The target was a tetratricopeptide repeat protein from Bacteroidota, possibly a single domain of it.

Target sequence: MKPFVFFFFLVIPLATFSQETRYEKAMKEQLLALDTTSSNEGLTKIAMAFERITRADTSQWLPAYYAAYVNVMVSFNENDPVRKDAILDKAEEMLNVAKSRKPNESENCVVEAFLYLGRIQAYPMERGMEYSLRANAELDRAISLNPDNPRAYYLKGTTIYYTPEQFGGGKDNAMPYLLKAKEKFSQFSSPSAFWPSWGKEHLESILKGGQ

Starting nanobody, numbered sequentially: QVQLQESGGGLVQAGGSLRLSCAASERTDSIQAMGWFRQGPGKEREFAAAIKWISGSTYYADSVKGRFTISRDNDKNTVYLQMNSLKPDDTAVYYCAALEVPFARDYANEELYDYWGQGTQVTVSS

Folding the sequences together gives this model.
Amino acid sequence: MKPFVFFFFLVIPLATFSQETRYEKAMKEQLLALDTTSSNEGLTKIAMAFERITRADTSQWLPAYYAAYVNVMVSFNENDPVRKDAILDKAEEMLNVAKSRKPNESENCVVEAFLYLGRIQAYPMERGMEYSLRANAELDRAISLNPDNPRAYYLKGTTIYYTPEQFGGGKDNAMPYLLKAKEKFSQFSSPSAFWPSWGKEHLESILKGGQ
Amino acid sequence: QVQLQESGGGLVQAGGSLRLSCAASERTDSIQAMGWFRQGPGKEREFAAAIKWISGSTYYADSVKGRFTISRDNDKNTVYLQMNSLKPDDTAVYYCAALEVPFARDYANEELYDYWGQGTQVTVSS
Repeated sequence: MKPFVFFFFLVIPLATFSQETRYEKAMKEQLLALDTTSSNEGLTKIAMAFERITRADTSQWLPAYYAAYVNVMVSFNENDPVRKDAILDKAEEMLNVAKSRKPNESENCVVEAFLYLGRIQAYPMERGMEYSLRANAELDRAISLNPDNPRAYYLKGTTIYYTPEQFGGGKDNAMPYLLKAKEKFSQFSSPSAFWPSWGKEHLESILKGGQ
Repeated sequence: QVQLQESGGGLVQAGGSLRLSCAASERTDSIQAMGWFRQGPGKEREFAAAIKWISGSTYYADSVKGRFTISRDNDKNTVYLQMNSLKPDDTAVYYCAALEVPFARDYANEELYDYWGQGTQVTVSS
């Protein structure tokens, strides 16, 4: 009676390691850099990196979103109003790409409002009324598109908080939006990888200083 | 207008320690961060440290990281700079500054700071 020998070829899949796409690796690198970078030189390099990712992967809206967002941040660190507007023009260009790739996205409306706040800072006397109305309209649209977006309430509340009371602003008028933002931040669950998370720390600062 | 008053400067031997204080004249809800800058003999003024007023997050120049500690006392409206392991190269006039720009993030950029103290001299002898 001959012994029957079964040769089991154990196929160990080489895919036991998670394989990152080039897109995922690039996004993780830049988002980590963004978390630790405060200088305008560093932020400008990050914005340029997000712009390169935007061109390399035409199916992704988030790199264009972050290129716009980071350029708005760079504008707030810039004192020269002409240079500030040039930076904001780049932010607007990248935001238009994000909006084209992801239409009716609440987060893009928030960055558009943030961009308008940068425009006001460049020329506050000339732009304050018109651009405040535009920013508020975009934030109302952001809330209409996604009532759970914490950044929409945060930026709406922040805008009202720094608006004089005679124009419908001030702490008391801002507080409903600031408290709503706190609630929405506590409940927020990212719908996909690399989703925006900014605004929470600043909100906490306003609420603590305002109490 | 916020007025800033530094104190605690003086002469100290190399390897020693010194604690600077900066008192703000009144509380202001608009202050986002406070910082310390320094200007050594024949040098440009440079960033040393900053602290976000409400959150307490801290930022340091590489030249002082690990040796200097910035802190705040909200009740006294005061920021501190604890300087340890002092070197002759730390000899400078130290300036306290306050930043009001609500979305600014470049705390090393002295041009963003709205209010400045008159400075306090720190001299580190070899």

All structures and binding outcomes described here were computed rather than measured.

The mutant R105H+D106S was far less likely to bind than the starting design, by the model. Both positions lay in the binder's CDR3. R105 had hydrogen-bonded to the backbone of target L34 and T37 and rested against M73, while D106 had lain along target S38, S39 and N40. The backbones of both had bonded to target N77. The mutant could not be placed reliably, perhaps because the shorter side chains no longer supported this network. The starting sequence remained the working design.

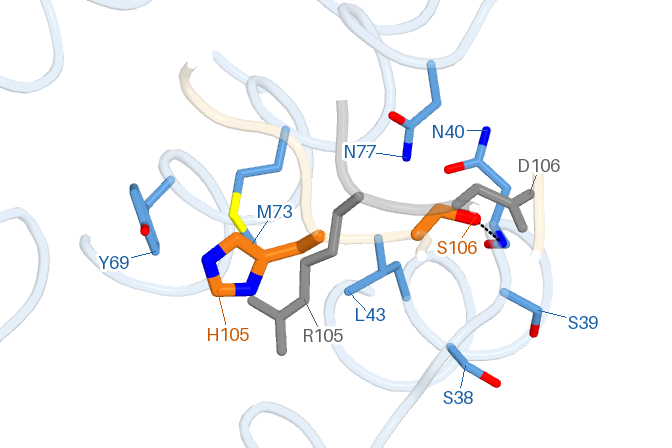
R105H+D106S near target S38, N40, M73 and N77, with old side chains in gray, new ones in orange and target residues in blue. Here and below, any dashes link polar atoms that lie close in one sampled model; the description keeps to bonds found in a majority of the models.

P102I+F103W, also in CDR3, was predicted to be beneficial. I102 lay against target Y162, as the proline had. F103 had occupied a largely hydrophobic site among target helices, lined by F76, F114, L117, L155 and H202. W103 kept the nonpolar partners, exchanged H202 for T158 and added a hydrogen bond to Y154. Binder I54 also gained contact with target G209. The larger indole, which carries a hydrogen-bond donor, may have suited the site better, although the two replacements were not separated. This mutant became the working design.

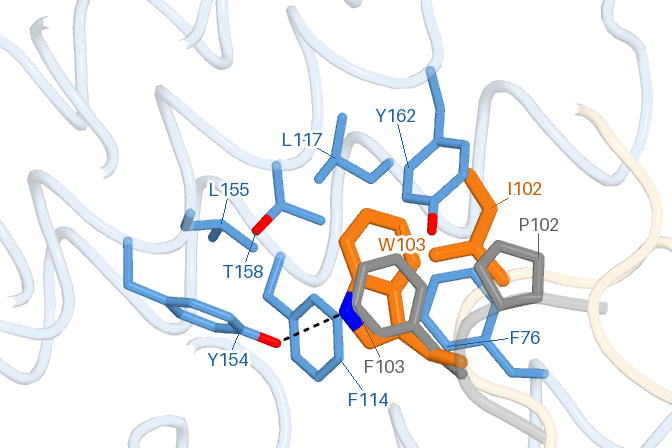
P102I+F103W with target F76, F114, L117, Y154, L155, T158 and Y162.

For I54V+D106S, predicted affinity was much lower, and no dependable complex emerged. Binder I54, in CDR2, had touched target G209, and D106 had hydrogen-bonded to the backbone of target N40. Serine lacks the charge and reach of aspartate, and its presence in both unplaced mutants suggested a role for D106, though the shortening at position 54 could have contributed.

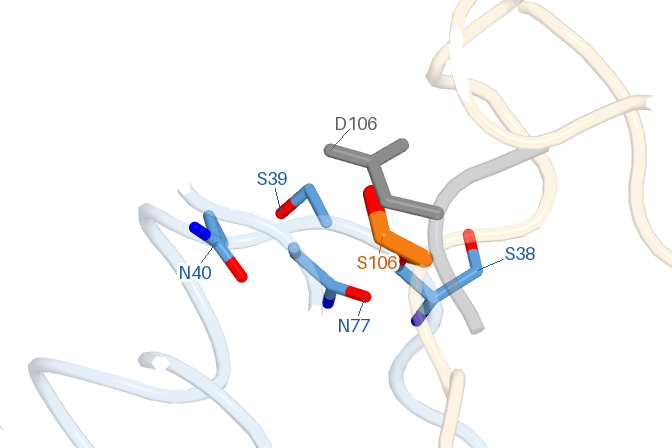
D106S beside target S38, S39, N40 and N77.

R105L alone was predicted to be strongly deleterious, leaving the binder's position uncertain. The arginine had combined contacts with target S38 and M73 with hydrogen bonds to the backbone of L34 and T37, where a helix gives way to a loop. Such sites often expose carbonyl oxygens that suit a guanidinium group. Leucine, shorter and without side-chain donors, presumably could not engage them.

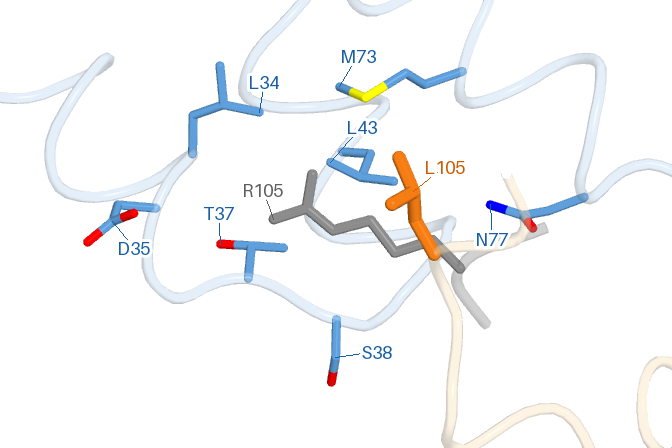
R105L among target L34, T37, S38, L43, M73 and N77.

The model rated I102V+W103F less likely to bind. V102 still leaned on target Y162. F103 returned to the contacts it had made in the starting design, regaining target H202 but giving up T158 and the hydrogen bond to Y154. This was consistent with a preference for tryptophan, but the smaller side chain at 102 might also have mattered.

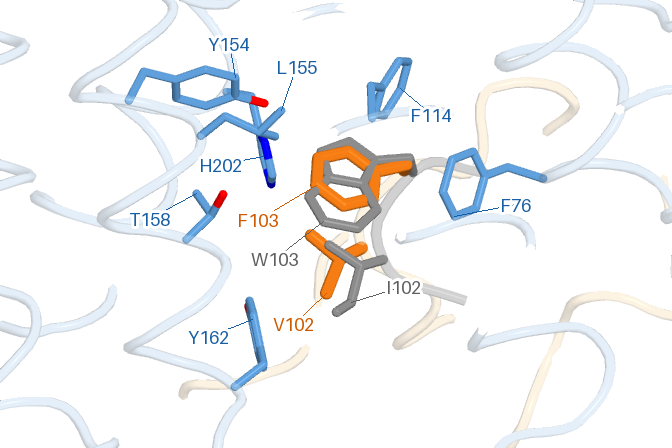
I102V+W103F with target F76, F114, Y154, L155, T158, Y162 and H202.

Predicted affinity was higher for I54L+V101I. In CDR2, I54 had met target G209, whereas L54 settled against S205 and I206 on the same helix. In CDR3, V101 had rested on target F76, and I101 only grazed F76 and Q121. Leucine branches farther from the backbone than isoleucine and may have fitted the helix surface better, but neither replacement was tested alone. Both were carried into the working design.

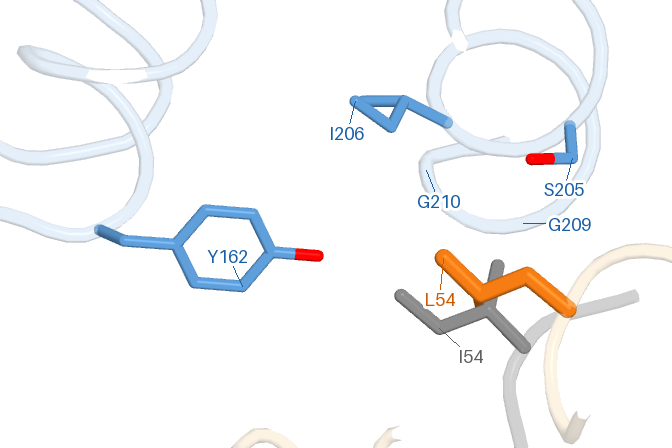
I54L near target Y162, S205, I206 and G209.

L54G+W103F was much less likely to bind, by the model. With no side chain, G54 lost target I206 and merely brushed S205 and K208. F103 stayed in the hydrophobic site but could not hydrogen-bond to target Y154. A new bond from binder S57 to target E201 apparently did not compensate for these losses.

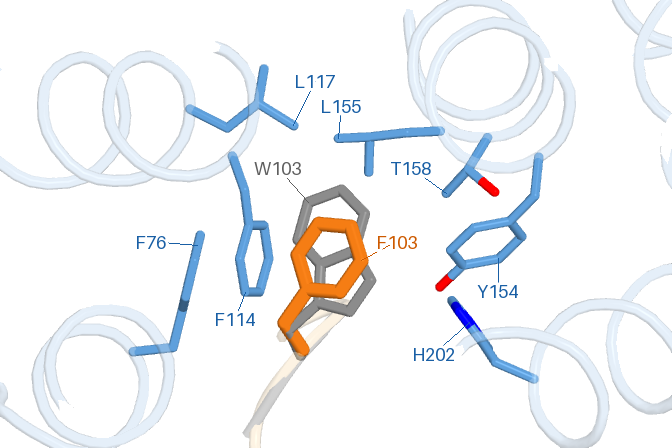
W103F surrounded by target F76, F114, L117, Y154, L155, T158 and H202.

The pair S55M+R105M was predicted to be deleterious. In CDR2, M55 lay against target E201 and S205, where the serine had made only slight contact with S205, but neighboring L54 lost target I206. M105 retained target S38 and M73 and the main-chain bond to N77, while losing L43 and the bonds to the L34 and T37 backbone. Methionine thus seemed to imitate the aliphatic stem of arginine without supplying its polar tip.

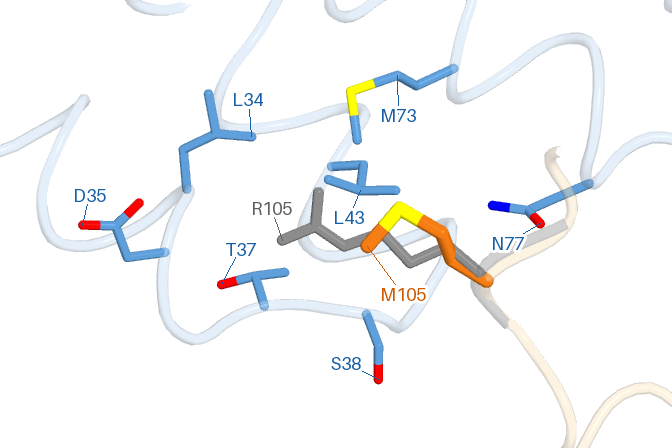
R105M beside target L34, T37, S38, L43, M73 and N77.

With the single CDR3 replacement L112F, predicted affinity was far lower. The leucine had rested against target N77, the residue also bonded by the backbones of binder R105 and D106. The mutant gave no trustworthy pose. A rigid aromatic ring may have crowded this junction or altered the shape of CDR3, but there were no new contacts from which to judge.

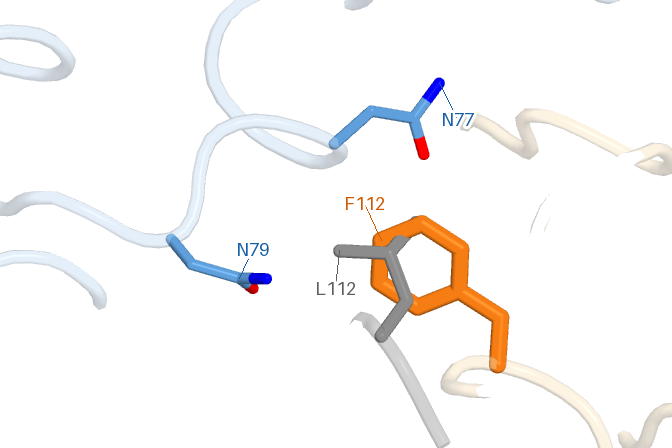
L112F next to target N77 and N79.

S55R+D106E was predicted to be highly deleterious, and its binding mode was unresolved. Binder S55 had been at the margin of target S205, while D106 had been closely engaged with target S39, N40 and N77. Glutamate preserved the negative charge, so the result hinted that the length of aspartate mattered too. The bulky arginine at 55 remained an alternative explanation.

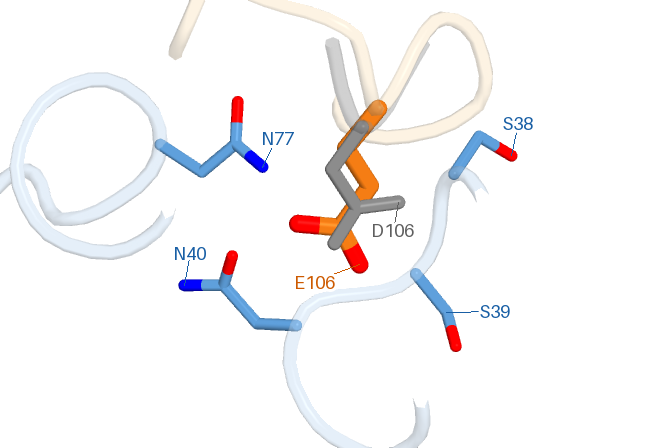
D106E alongside target S38, S39, N40 and N77.

Predicted affinity was lower for W103F+R105K. F103 kept the nonpolar contacts of the tryptophan but lacked its bond to target Y154. K105 still lay against target S38 and M73, yet lost L43 and the bonds to the L34 and T37 backbone. Binder L54 also lost target I206. Although chemically conservative, both replacements removed hydrogen bonds, suggesting that aromatic character and positive charge were not the whole requirement at these positions.

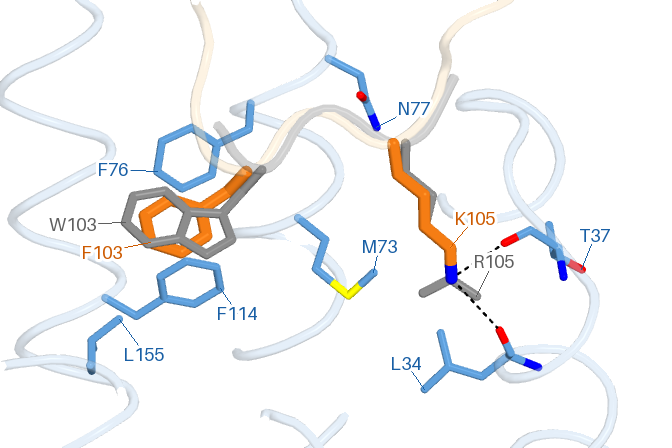
W103F+R105K with target L34, T37, M73, F76, N77, F114 and L155.

D114S, in the binder's CDR3, was more likely to bind, by the model. Neither the aspartate nor the serine made a persistent contact with the target, so the contacts did not explain the gain. An indirect effect on loop shape or overall charge was possible. The replacement was kept in the working design.

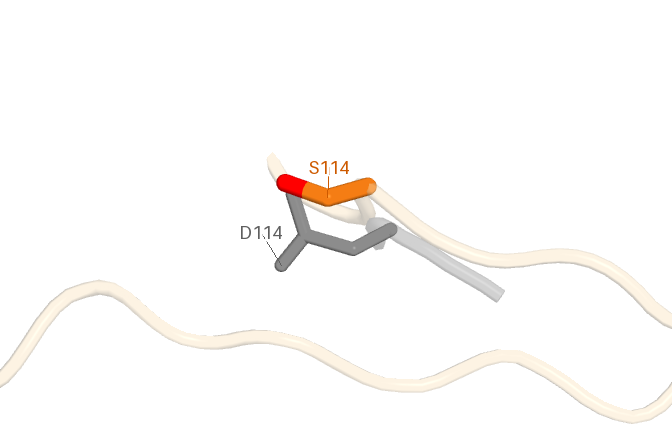
D114S, with no target residue near enough to be drawn.

W103Y was predicted to be deleterious. The tyrosine kept target F76 and F114, touched H202 and hydrogen-bonded to T158, but lost L117, L155 and the bond to Y154. As a single replacement, it showed that the model preferred tryptophan here. An aromatic ring with a different donor was insufficient, probably because the indole both covered more of the nonpolar lining and presented its NH in a suitable direction.

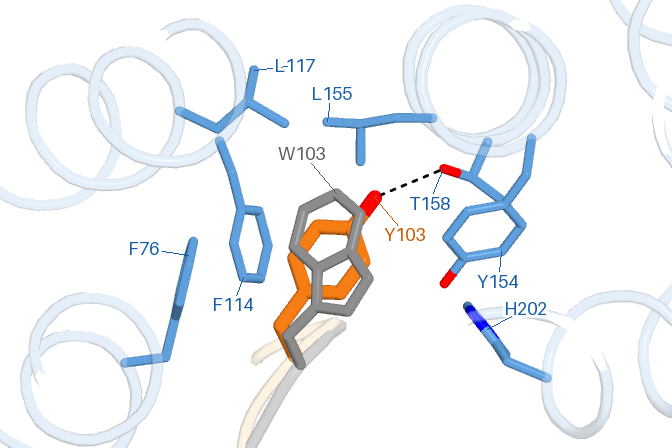
W103Y among target F76, F114, L117, Y154, L155, T158 and H202.

The model found W103F+D106S far less likely to bind and could not settle on a complex. The replacements removed the indole that had bonded to target Y154 and the aspartate that had bonded to the target N40 backbone. Earlier designs with F103 had retained a pose, whereas none with S106 had, which pointed to the aspartate as the more disruptive loss without proving it.

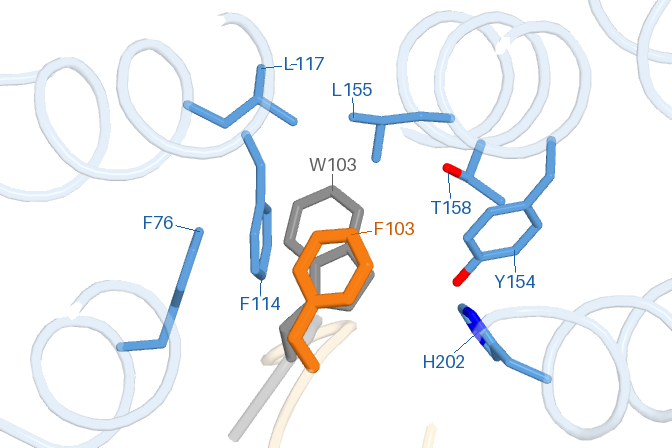
W103F with target F76, F114, L117, Y154, L155, T158 and H202.

S55T+I101M gave a much lower predicted affinity. T55 made fuller contact with target S205 than the serine had. However, I101 rested on target F76 in the working design, and M101 only skimmed F76 and Q121. Binder Q32 also lost its packing against target Y162, and L54 lost I206. These scattered losses suggested a shift in how the binder sat, which could not be assigned to either replacement.

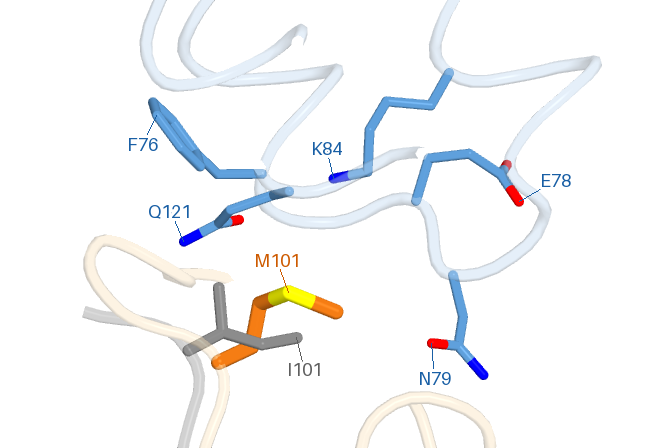
I101M near target F76, E78, N79 and Q121.

Q32H+E111R was predicted to be strongly deleterious. Binder Q32, in CDR1, had both lain against target Y162 and hydrogen-bonded to it, whereas H32 made no lasting contact. The flexible glutamine amide may have reached the tyrosine in a way that the imidazole could not. At CDR3 position 111, glutamate and arginine alike scarcely met target N79, although the charge reversal could have acted indirectly.

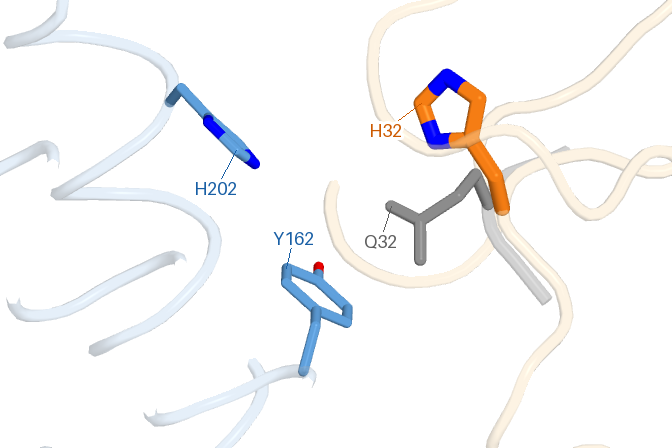
Q32H beside target Y162 and H202.

By the model, S55E+R105K was far less likely to bind. E55 formed new hydrogen bonds to target Y162 and H202 and lay against S205 and I206. Binder L54 moved from that pair to target Y161 and Y162, and binder S57 bonded to S205. K105 kept the bond to the target T37 backbone but not that to L34, and W103 lost its bond to target Y154. The added CDR2 contacts therefore appeared to come at the expense of more valuable ones.

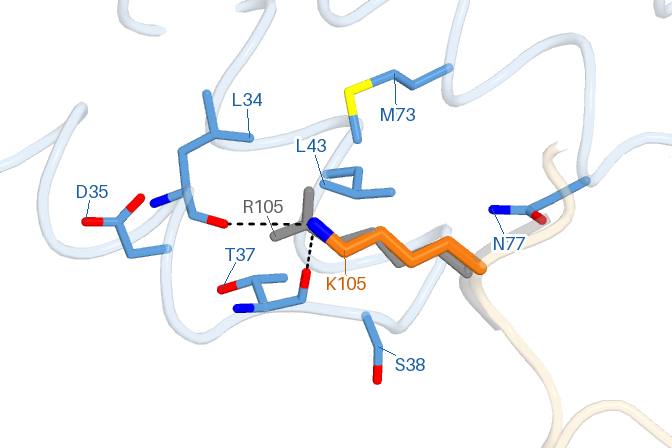
R105K with target L34, T37, S38, L43, M73 and N77.

For L54D+W103E, predicted affinity was far lower, and the binder could not be positioned with confidence. L54 had covered target S205, I206 and G209, and W103 had filled the site lined by target F76, F114, L117 and L155. Carboxylates are costly to remove from water and would probably have been poorly compensated on these largely nonpolar surfaces.

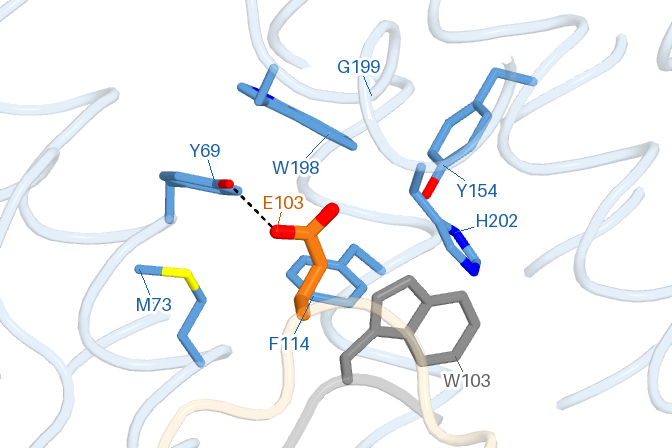
W103E near target Y69, M73, F114, Y154, W198 and H202.

The best design overall carried I54L+V101I+P102I+F103W+D114S. It was predicted to be far more likely to bind than the starting nanobody, and its interface was modelled with confidence.

Final sequence: QVQLQESGGGLVQAGGSLRLSCAASERTDSIQAMGWFRQGPGKEREFAAAIKWLSGSTYYADSVKGRFTISRDNDKNTVYLQMNSLKPDDTAVYYCAALEIIWARDYANEELYSYWGQGTQVTVSS

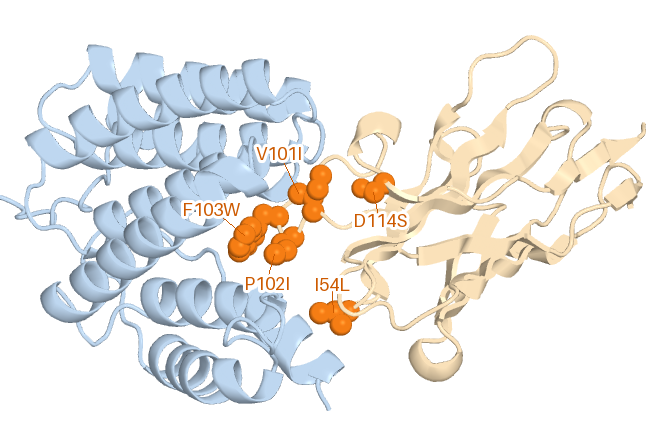
The whole final complex, with the target in pale blue, the binder in pale orange and side chains that differ from the start as orange spheres.

Taken together, the predictions favored an interface carried mainly by CDR3. At binder position 103 they favored tryptophan, filling the site formed by target F76, F114, L117, L155 and T158 and bonding to Y154. At 105 they favored arginine, with its stem against target M73 and its tip reaching the backbone of L34 and T37. Aspartate at 106 appeared to secure the target's S38 to N40 segment, although it was never replaced alone. Leucine at 112, against target N77, was preferred to phenylalanine.

Around this core, the favored design placed aliphatic side chains on the target surface: L54 on S205, I206 and G209, I101 on F76, and I102 on Y162, which also received a hydrogen bond from binder Q32. These preferences came from paired replacements and were less certain. Serine was favored over aspartate at binder position 114 despite making no steady contact.

The predictions argued against smaller or acidic side chains at 103, any of the tested substitutes for R105 or D106, added bulk at 112, and glycine or aspartate at 54. Every mutant that enlarged S55 also had lower predicted affinity, though each carried a second replacement. Even where such mutants gained contacts, the model favored preserving the existing fit of L54 and CDR3.